The starting design was an antibody Fv, with heavy (HC) and light (LC) variable domains, directed at a DUF3168 domain-containing protein from Winkia. All structures and binding outcomes here were predicted, and none was measured.

Target: MRPGGTAKDLQETLARLLADAAVAEYAEQYDQLSLPPVFFNRFPPKPDTAILITVYDRLPVRNPNLEGCRVWKVQARCRARVSAAPLAEAVEDALVGDQKAPNIAHVSEPTRLPLGPDQTGRDELSLNFTIVTNH

Starting design: VH: EVQLQQSGTVLARPGASVKMSCEASGYSSTRFIIHWVKQRPGQGLEWIGAIILYNGKASYIQKFKGKAKLTAVTSTTSVYMELSSLTNEDSAVYYCTLVDGKLSKFYWGQGTLVTVSA VL: EIVLTQSPVTLSVTPGDSVSLSCRASRDVLWFLHWFQQTSHESPRLLIKYATDLDSGIPSRFSGSGSGTDFTLSINSVETEDFGMYFCQQNRDRLYTFGGGTKLEIK

Modelled complex:
């Protein structure tokens, strides 16, 4: 049996999907970067271009067609020096769909929320997904 | 549907260089990473490095820095590996592989046999 | 570099036996460990991804377990087509590594 089915399991799986799709880098520790790194807790001051993945809710399953599943609310916050939109589009393209990983049944089309510049003028954009996992 | 087609067998002399190719087909995006793996006869698999197609950036395990050079041509979805200063230790089958992040699928090329002999 | 150590190096069995193959990582790889089979001079094929998840089309006699640093591939009732080499591979780090392999051979 796969250990997990936790929010952490989901975060790590999504980061690996982004890395395999050449949208992001995911590593235990980052050094020289070829792609935007993924973070889970908060954005560090650098690099300017990065993705923050947050699992912020798990919804109760009341639909009998979803029995045996978990339904999650997940945010991918995209940050970039000038515009976060291209990174957000790449993230959406990589994650949306069915059977994205062995335990991920569905990733919804996200709602997109422009967040505007942060305190240093970098653009931020939030993608909010509903994700269904099997367990 | 994704297929990785590798170039044919190479016969080379010690000290020479060789360049082999890996072409991806059935993939509509340039957002993929090609990994390269070495396998000597009767031995295990050894990861060499990887290249990101759309930006041409490569990374290598330390053993292959200076030995292998990866380059990419986005217009044809082809990547190349050049091995330099060949010795008998470089005689092996070399595979290219791709992980399709959308499907969590692993694809392997058919391999390129390199034989180094005097 | 994350080193993967597979044991045993060689495992001799009779068809119908059940076996377990071990892969140990030098550092925590969470569940980013995958198992591949190579049953000739052909390209390896994926058996199990993310430590436990059977790839599509792989017979259910194959299973995987473990997380972190200790992982096991199990084959319940070995069939004749199962003889060959088995490799574990990690991708926790961007520098992927493989184990040295376990040869499953007929006794």
């Amino acid at each position: 049996m796969r250990p997990g089915g936790t929010a952490k399991d989901l975060q790590e799986t999504l980061a690996r999907l982004l890395a395999d799709a050449a949208v992001a880098e995911y590593a235990e520790q980052y050094d020289q970067l070829s792609l935007p790194p993924v973070f889970f807790n908060r954005f560090p001051p650098k690099p300017d271009t990065a993705i923050l993945i947050t699992v912020y809710d798990r919804l109760p399953v009341r639909n009998p067609n979803l029995e045996g599943c978990r339904v999650w609310k997940v945010q991918a916050r995209c940050r970039a020096r000038v515009s976060a939109a291209p990174l957000a589009e790449a993230v959406e393209d990589a994650l949306v769909g069915d059977q994205k990983a062995p335990n991920i049944a569905h990733v919804s089309e996200p709602t997109r929320l422009p967040l505007g510049p942060d305190q240093t003028g970098r653009d931020e954009l939030s993608l909010n997904f509903t994700i269904v996992t099997n367990h | 549907e994704v297929q990785l087609q590798q170039s044919g067998t190479v016969l080379a002399r010690p000290g020479a260089s060789v360049k082999m190719s890996c072409e991806a087909s059935g993939y509509s995006s340039t957002r993929f990473i090609i990994h390269w793996v070495k396998q000597r006869p009767g031995q295990g698999l050894e990861w060499i490095g990887a290249i990101i197609l759309y930006n041409g950036k490569a990374s290598y395990i330390q053993k292959f820095k200076g030995k292998a050079k990866l380059t990419a041509v986005t217009s044809t979805t082809s990547v190349y590996m050049e091995l330099s200063s060949l010795t008998n230790e470089d005689s092996a089958v070399y595979y290219c592989t791709l992980v399709d992040g959308k499907l969590s699928k692993f694809y392997w090329g058919q391999g390129t046999l390199v034989t180094v002999s005097a | 570099e994350i080193v993967l150590t597979q044991s045993p190096v060689t495992l001799s069995v009779t068809p119908g036996d059940s076996v377990s193959l071990s892969c140990r990582a030098s550092r925590d790889v969470l569940w980013f460990l995958h198992w591949f089979q190579q049953t000739s001079h052909e390209s390896p094929r994926l058996l199990i991804k993310y430590a436990t998840d059977l790839d599509s089309g792989i017979p259910s006699r194959f299973s995987g377990s473990g997380s972190g640093t200790d992982f096991t591939l199990s084959i319940n009732s070995v069939e004749t087509e199962d003889f060959g080499m088995y490799f574990c591979q990690q991708n926790r780090d961007r520098l992927y590594t493989f184990g040295g392999g376990t040869k499953l051979e007929i006794k």

Numbering is sequential along each chain, and residues without an HC or LC prefix are the target's. The LC lay against a target helix bearing Glu12, Arg16 and Asp20, with flanking salt bridges to Arg2, Glu25 and Glu28. The HC covered loop residues Ala22, Ser34 and Leu35. Each variant was compared with the best design so far, the template.

Once HC Val99 to Gly and LC Phe32 to Pro were introduced, predicted affinity was far lower. The valine had packed on Asp20 and the phenylalanine on Glu12 and Arg16. No reliable pose emerged, perhaps because both substitutions removed helix packing and altered backbone flexibility.

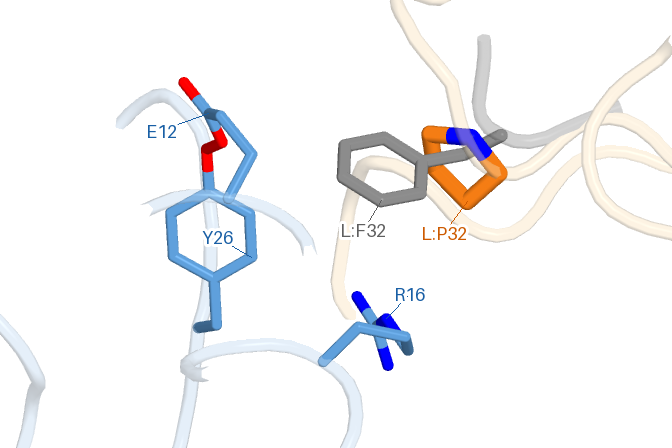
LC Phe32 to Pro, overlaid on the earlier pose near Glu12 and Arg16, with the old side chain gray, the new orange and target residues blue. Throughout, dashed lines are the polar contacts of just the one model drawn; the description keeps to bonds found in a majority of the models.

The variant bearing LC Arg27 to Tyr and LC Tyr50 to Val underperformed the template in prediction. Tyrosine hydrogen-bonded to and packed on Glu28, replacing a salt bridge, while the smaller valine still touched Pro102. Lost charge pairing may have been the cost.

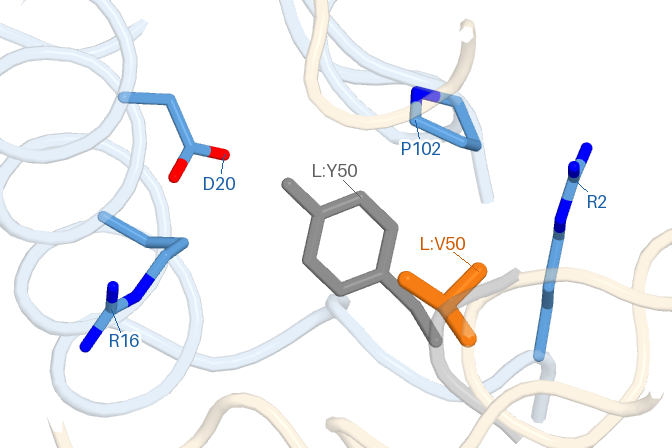
LC Tyr50 to Val, with Arg2 and Pro102.

Against the template, LC Phe32 to Lys with LC Lys49 to Trp sharply lowered predicted affinity, and placement became uncertain. Lysine may have been repelled by Arg16, or tryptophan too bulky for a framework position that had only grazed Pro102.

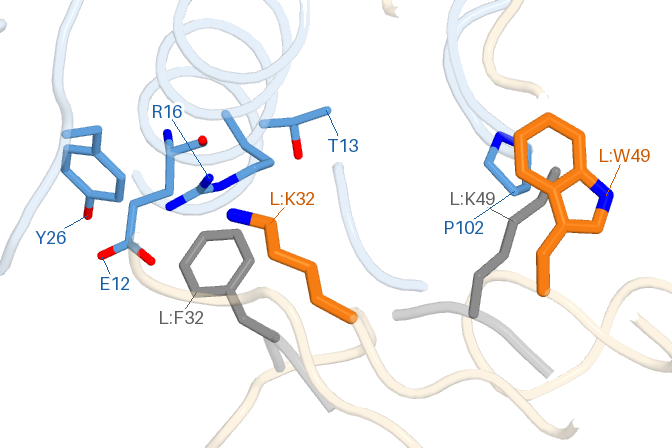
LC Phe32 to Lys and LC Lys49 to Trp, with Glu12, Arg16 and Pro102.

Calculations indicated that HC Val99 to Arg with HC Ser104 to Asp was roughly neutral toward complex formation. Arginine turned packing on Asp20 into a salt bridge, and HC position 104 still made no steady contact. HC Tyr54 left Leu35, possibly offsetting any gain.

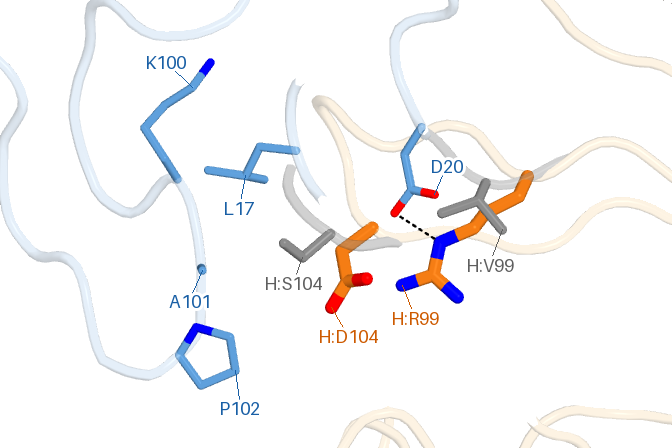
HC Val99 to Arg and HC Ser104 to Asp, with Asp20 and Lys100.

HC Asn55 to Glu with HC Val99 to Ser made the modelled binder far inferior to the template, with no dependable pose. Asparagine had hydrogen-bonded to the Ser34 backbone, which the longer, charged glutamate might not manage, and serine offered Asp20 less packing surface.

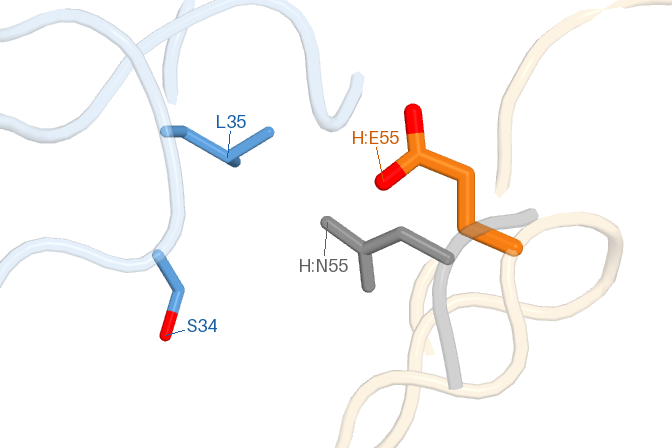
HC Asn55 to Glu, overlaid on the earlier pose near Ser34 and Leu35.

With HC Phe32 to Leu and HC Tyr54 to His in place, predicted affinity was higher, and this variant became the template. Histidine packed on Ala22 where tyrosine had packed on Leu35, while leucine, like phenylalanine, only brushed Ala22. Smaller side chains may have fitted this loop better.

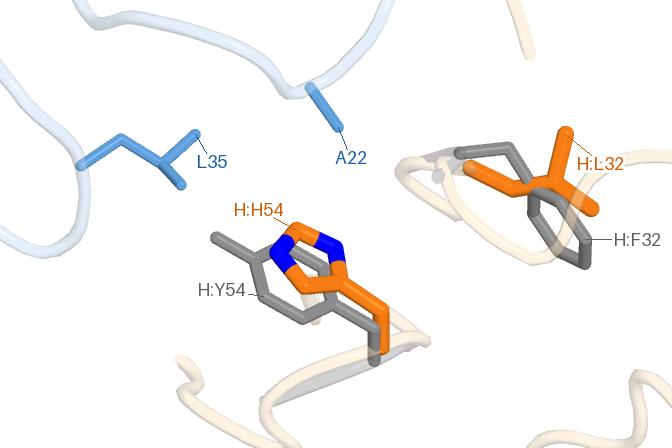
HC Phe32 to Leu and HC Tyr54 to His, with Ala22 and Leu35.

The variant carrying LC Phe32 to Met and LC Asp53 to Gly was predicted to perform like the template. Methionine, also sizable and nonpolar, preserved packing on Glu12 and Arg16. Glycine gave up the Arg2 salt bridge, which therefore seemed dispensable.

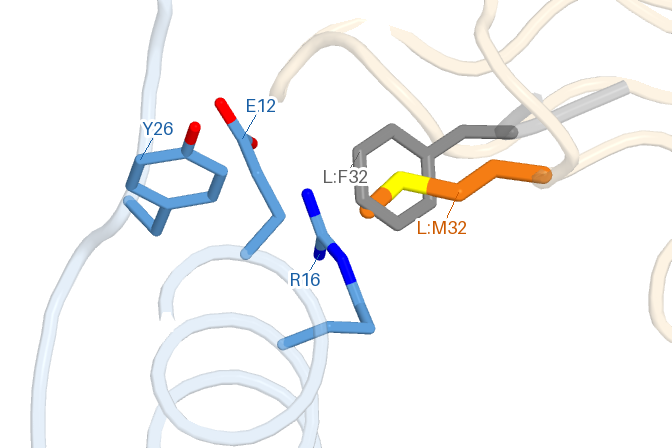
LC Phe32 to Met, with Glu12 and Arg16.

LC Leu30 to Ile with LC Phe32 to Tyr kept computed affinity near the template's. Both lost packing on Glu12, although tyrosine retained Arg16. LC Trp31 shifted from Asp9 to Arg2, Pro102 and Asn103, and LC Arg94 released the Gln32 backbone, so gains and losses apparently balanced.

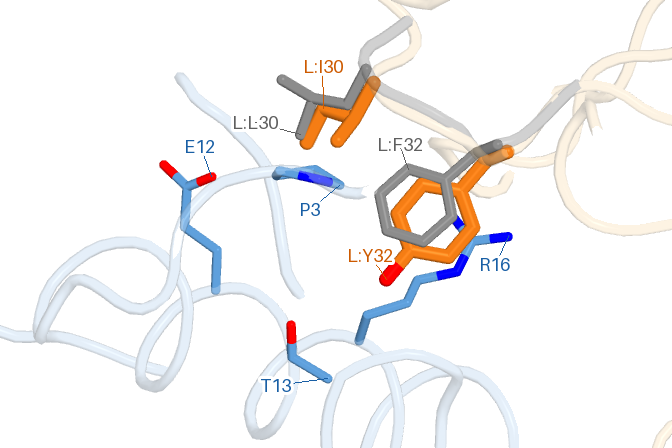
LC Leu30 to Ile and LC Phe32 to Tyr near Glu12 and Arg16, with the old binder overlaid on the new pose.

Calculations indicated that HC Ile33 to Trp with HC Lys57 to Asn disfavored complex formation. Tryptophan kept Ala22 and added Leu35 packing and a hydrogen bond to the Ala19 backbone, while asparagine still touched Ser34. HC Leu103 gained helix contacts, but HC Asn55 lost its Ser34 hydrogen bond, perhaps displaced by the bulky indole.

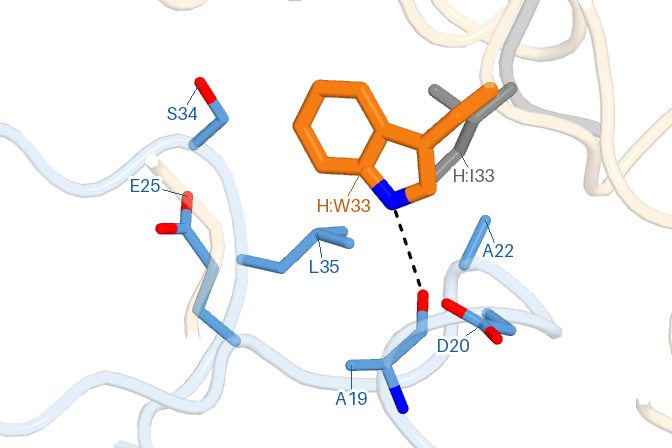
HC Ile33 to Trp, with Ala19, Ala22, Ser34 and Leu35.

LC Leu30 to Val with LC Asn91 to His made the binder superior in prediction, and both entered the template. Histidine kept the backbone hydrogen bond to Arg16, packed against that residue and hydrogen-bonded to Asp20, roles suited to a flat, polar ring. Valine largely withdrew from Glu12.

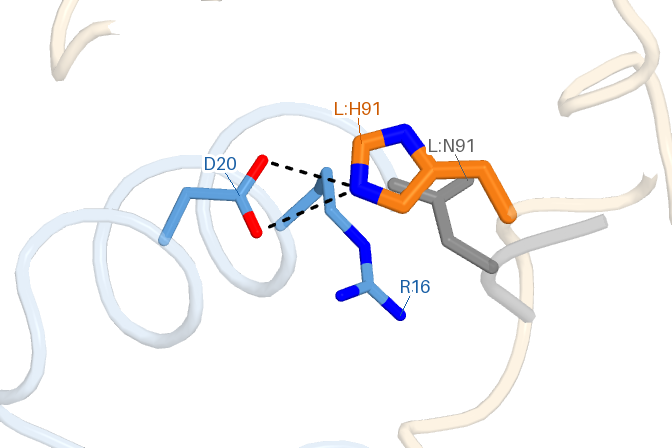
LC Asn91 to His, with Arg16 and Asp20.

Once HC Leu32 to Tyr and HC Lys102 to Arg were introduced, predicted affinity fell far below the template's. Tyrosine still only grazed Ala22, and arginine exchanged packing on Lys100 for a backbone hydrogen bond. Arg2 traded its LC Asp53 salt bridge for packing with LC Trp31. These shifts did not readily explain so large a loss.

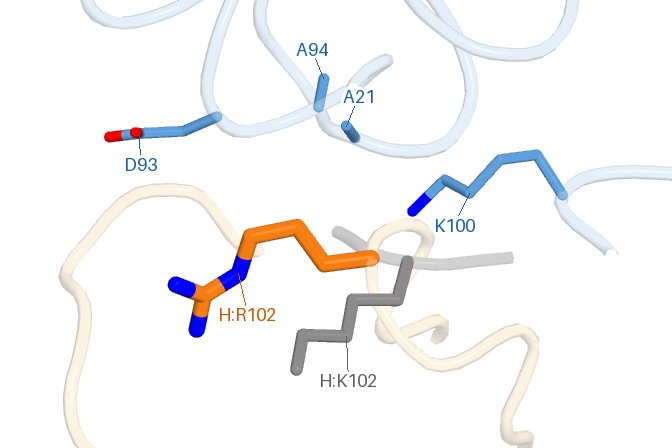
HC Lys102 to Arg near Lys100, with the old binder overlaid on the new pose.

The variant bearing LC Trp31 to Phe and LC Asp93 to Glu roughly matched the template in the model. Phenylalanine retained Pro3 and Asp9 and added Gly4 and Asn103, and LC Tyr96 hydrogen-bonded to Arg16. Glutamate kept Ala27 and hydrogen-bonded to the Glu28 backbone, but approached that residue's like charge, possibly cancelling the benefit.

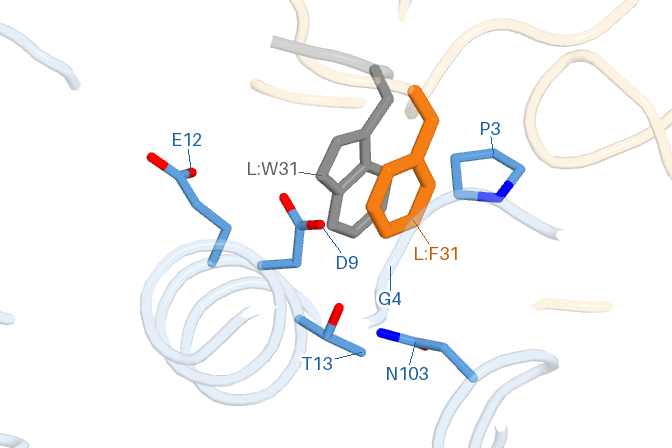
LC Trp31 to Phe, with Pro3, Gly4, Asp9 and Asn103.

Relative to the template, HC Leu103 to Ser with LC Arg92 to Glu greatly lowered predicted affinity and left the pose unresolved. Leucine had packed on Arg16, Leu17, Asp20 and Ala101. Arginine had paired with Glu12 and hydrogen-bonded to Tyr26 and, through the backbone, Arg16. Lost packing and charge reversal beside Glu12 were both plausible causes.

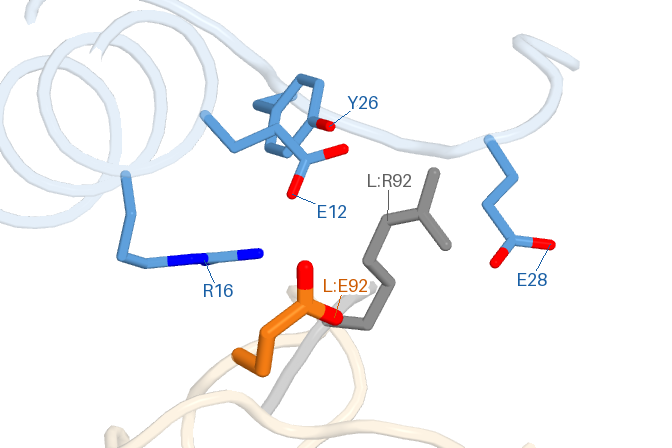
LC Arg92 to Glu, with Glu12, Arg16 and Tyr26.

Calculations indicated that the reversions HC Leu32 to Phe and LC Val30 to Leu strongly disfavored complex formation. Phenylalanine made no steady contact. Leucine regained Glu12, while LC His91 lost its Arg16 packing and Asp20 hydrogen bond, suggesting that one or both smaller residues had helped seat the histidine indirectly.

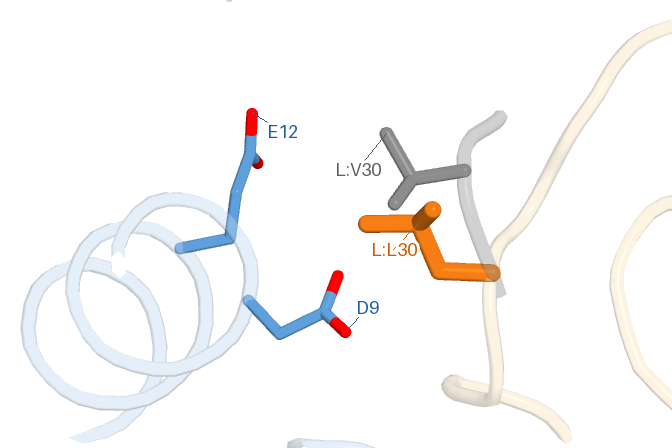
LC Val30 to Leu, with Asp9 and Glu12.

HC Arg31 to Tyr with LC Asp53 to Thr gave a predicted binder far inferior to the template, which could not be placed reliably. Arginine had packed on Ala22 and hydrogen-bonded to its backbone. Since losing the LC Asp53 salt bridge to Arg2 had been tolerated earlier, the HC substitution was the likelier, though unproven, cause.

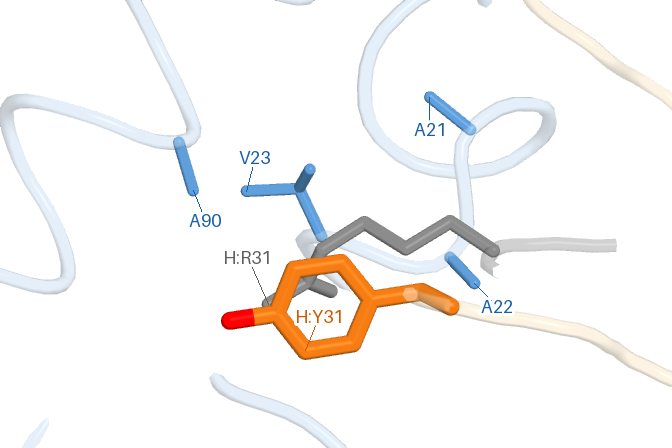
HC Arg31 to Tyr, with Ala22 and Ala90.

With HC Ile33 to Phe and LC His91 to Asn in place, predicted affinity was much lower. Asparagine kept the hydrogen bonds to Arg16 and Asp20 but lost the Arg16 packing. Phenylalanine still touched Ala22, so either that lost packing or added HC bulk may have been responsible.

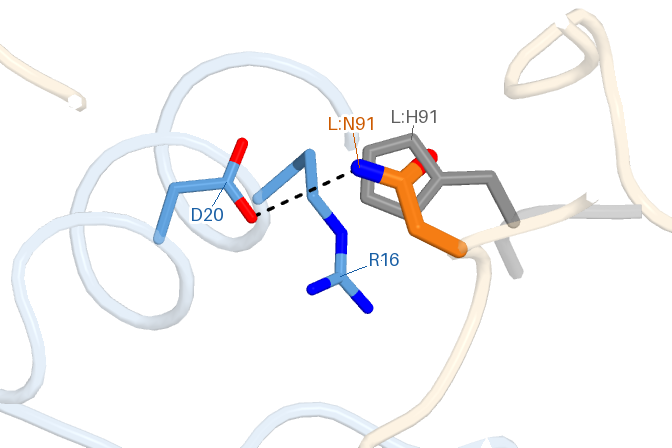
LC His91 to Asn, with Arg16 and Asp20.

The best design carried HC Phe32 to Leu, HC Tyr54 to His, LC Leu30 to Val and LC Asn91 to His. It was predicted to bind far better than the starting design, with moderate confidence in its interface.

Final design: VH: EVQLQQSGTVLARPGASVKMSCEASGYSSTRLIIHWVKQRPGQGLEWIGAIILHNGKASYIQKFKGKAKLTAVTSTTSVYMELSSLTNEDSAVYYCTLVDGKLSKFYWGQGTLVTVSA VL: EIVLTQSPVTLSVTPGDSVSLSCRASRDVVWFLHWFQQTSHESPRLLIKYATDLDSGIPSRFSGSGSGTDFTLSINSVETEDFGMYFCQQHRDRLYTFGGGTKLEIK

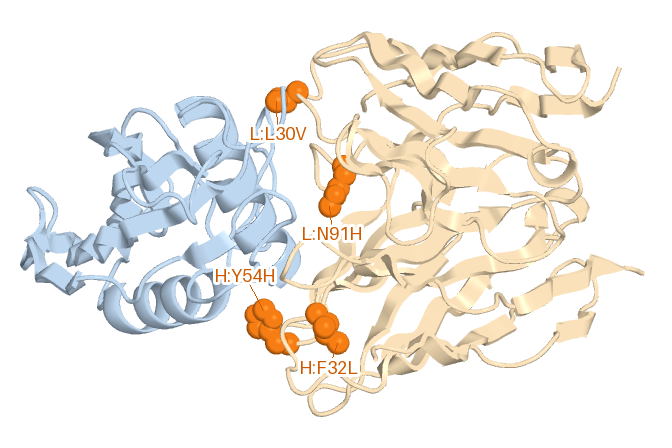
The final complex, with the target pale blue, the binder pale orange and substituted side chains as orange spheres.

Although substitutions were never tested singly, the predictions favored close packing on the target helix: histidine at LC 91 against Arg16 and Asp20, leucine at HC 103, and a sizable uncharged residue (Phe, Met or Tyr) at LC 32. They favored arginines at LC 27 and LC 92, facing Glu28 and Glu12. At the loops, they favored HC Arg31 and HC Asn55 for backbone hydrogen bonds, with HC Ile33 and HC His54 on Ala22 and compact aliphatic residues at HC 32 and LC 30. Features to avoid, by the same predictions, were aromatics at HC 32 or HC 33, proline or lysine at LC 32, glycine or serine at HC 99, and an acidic residue at LC 92.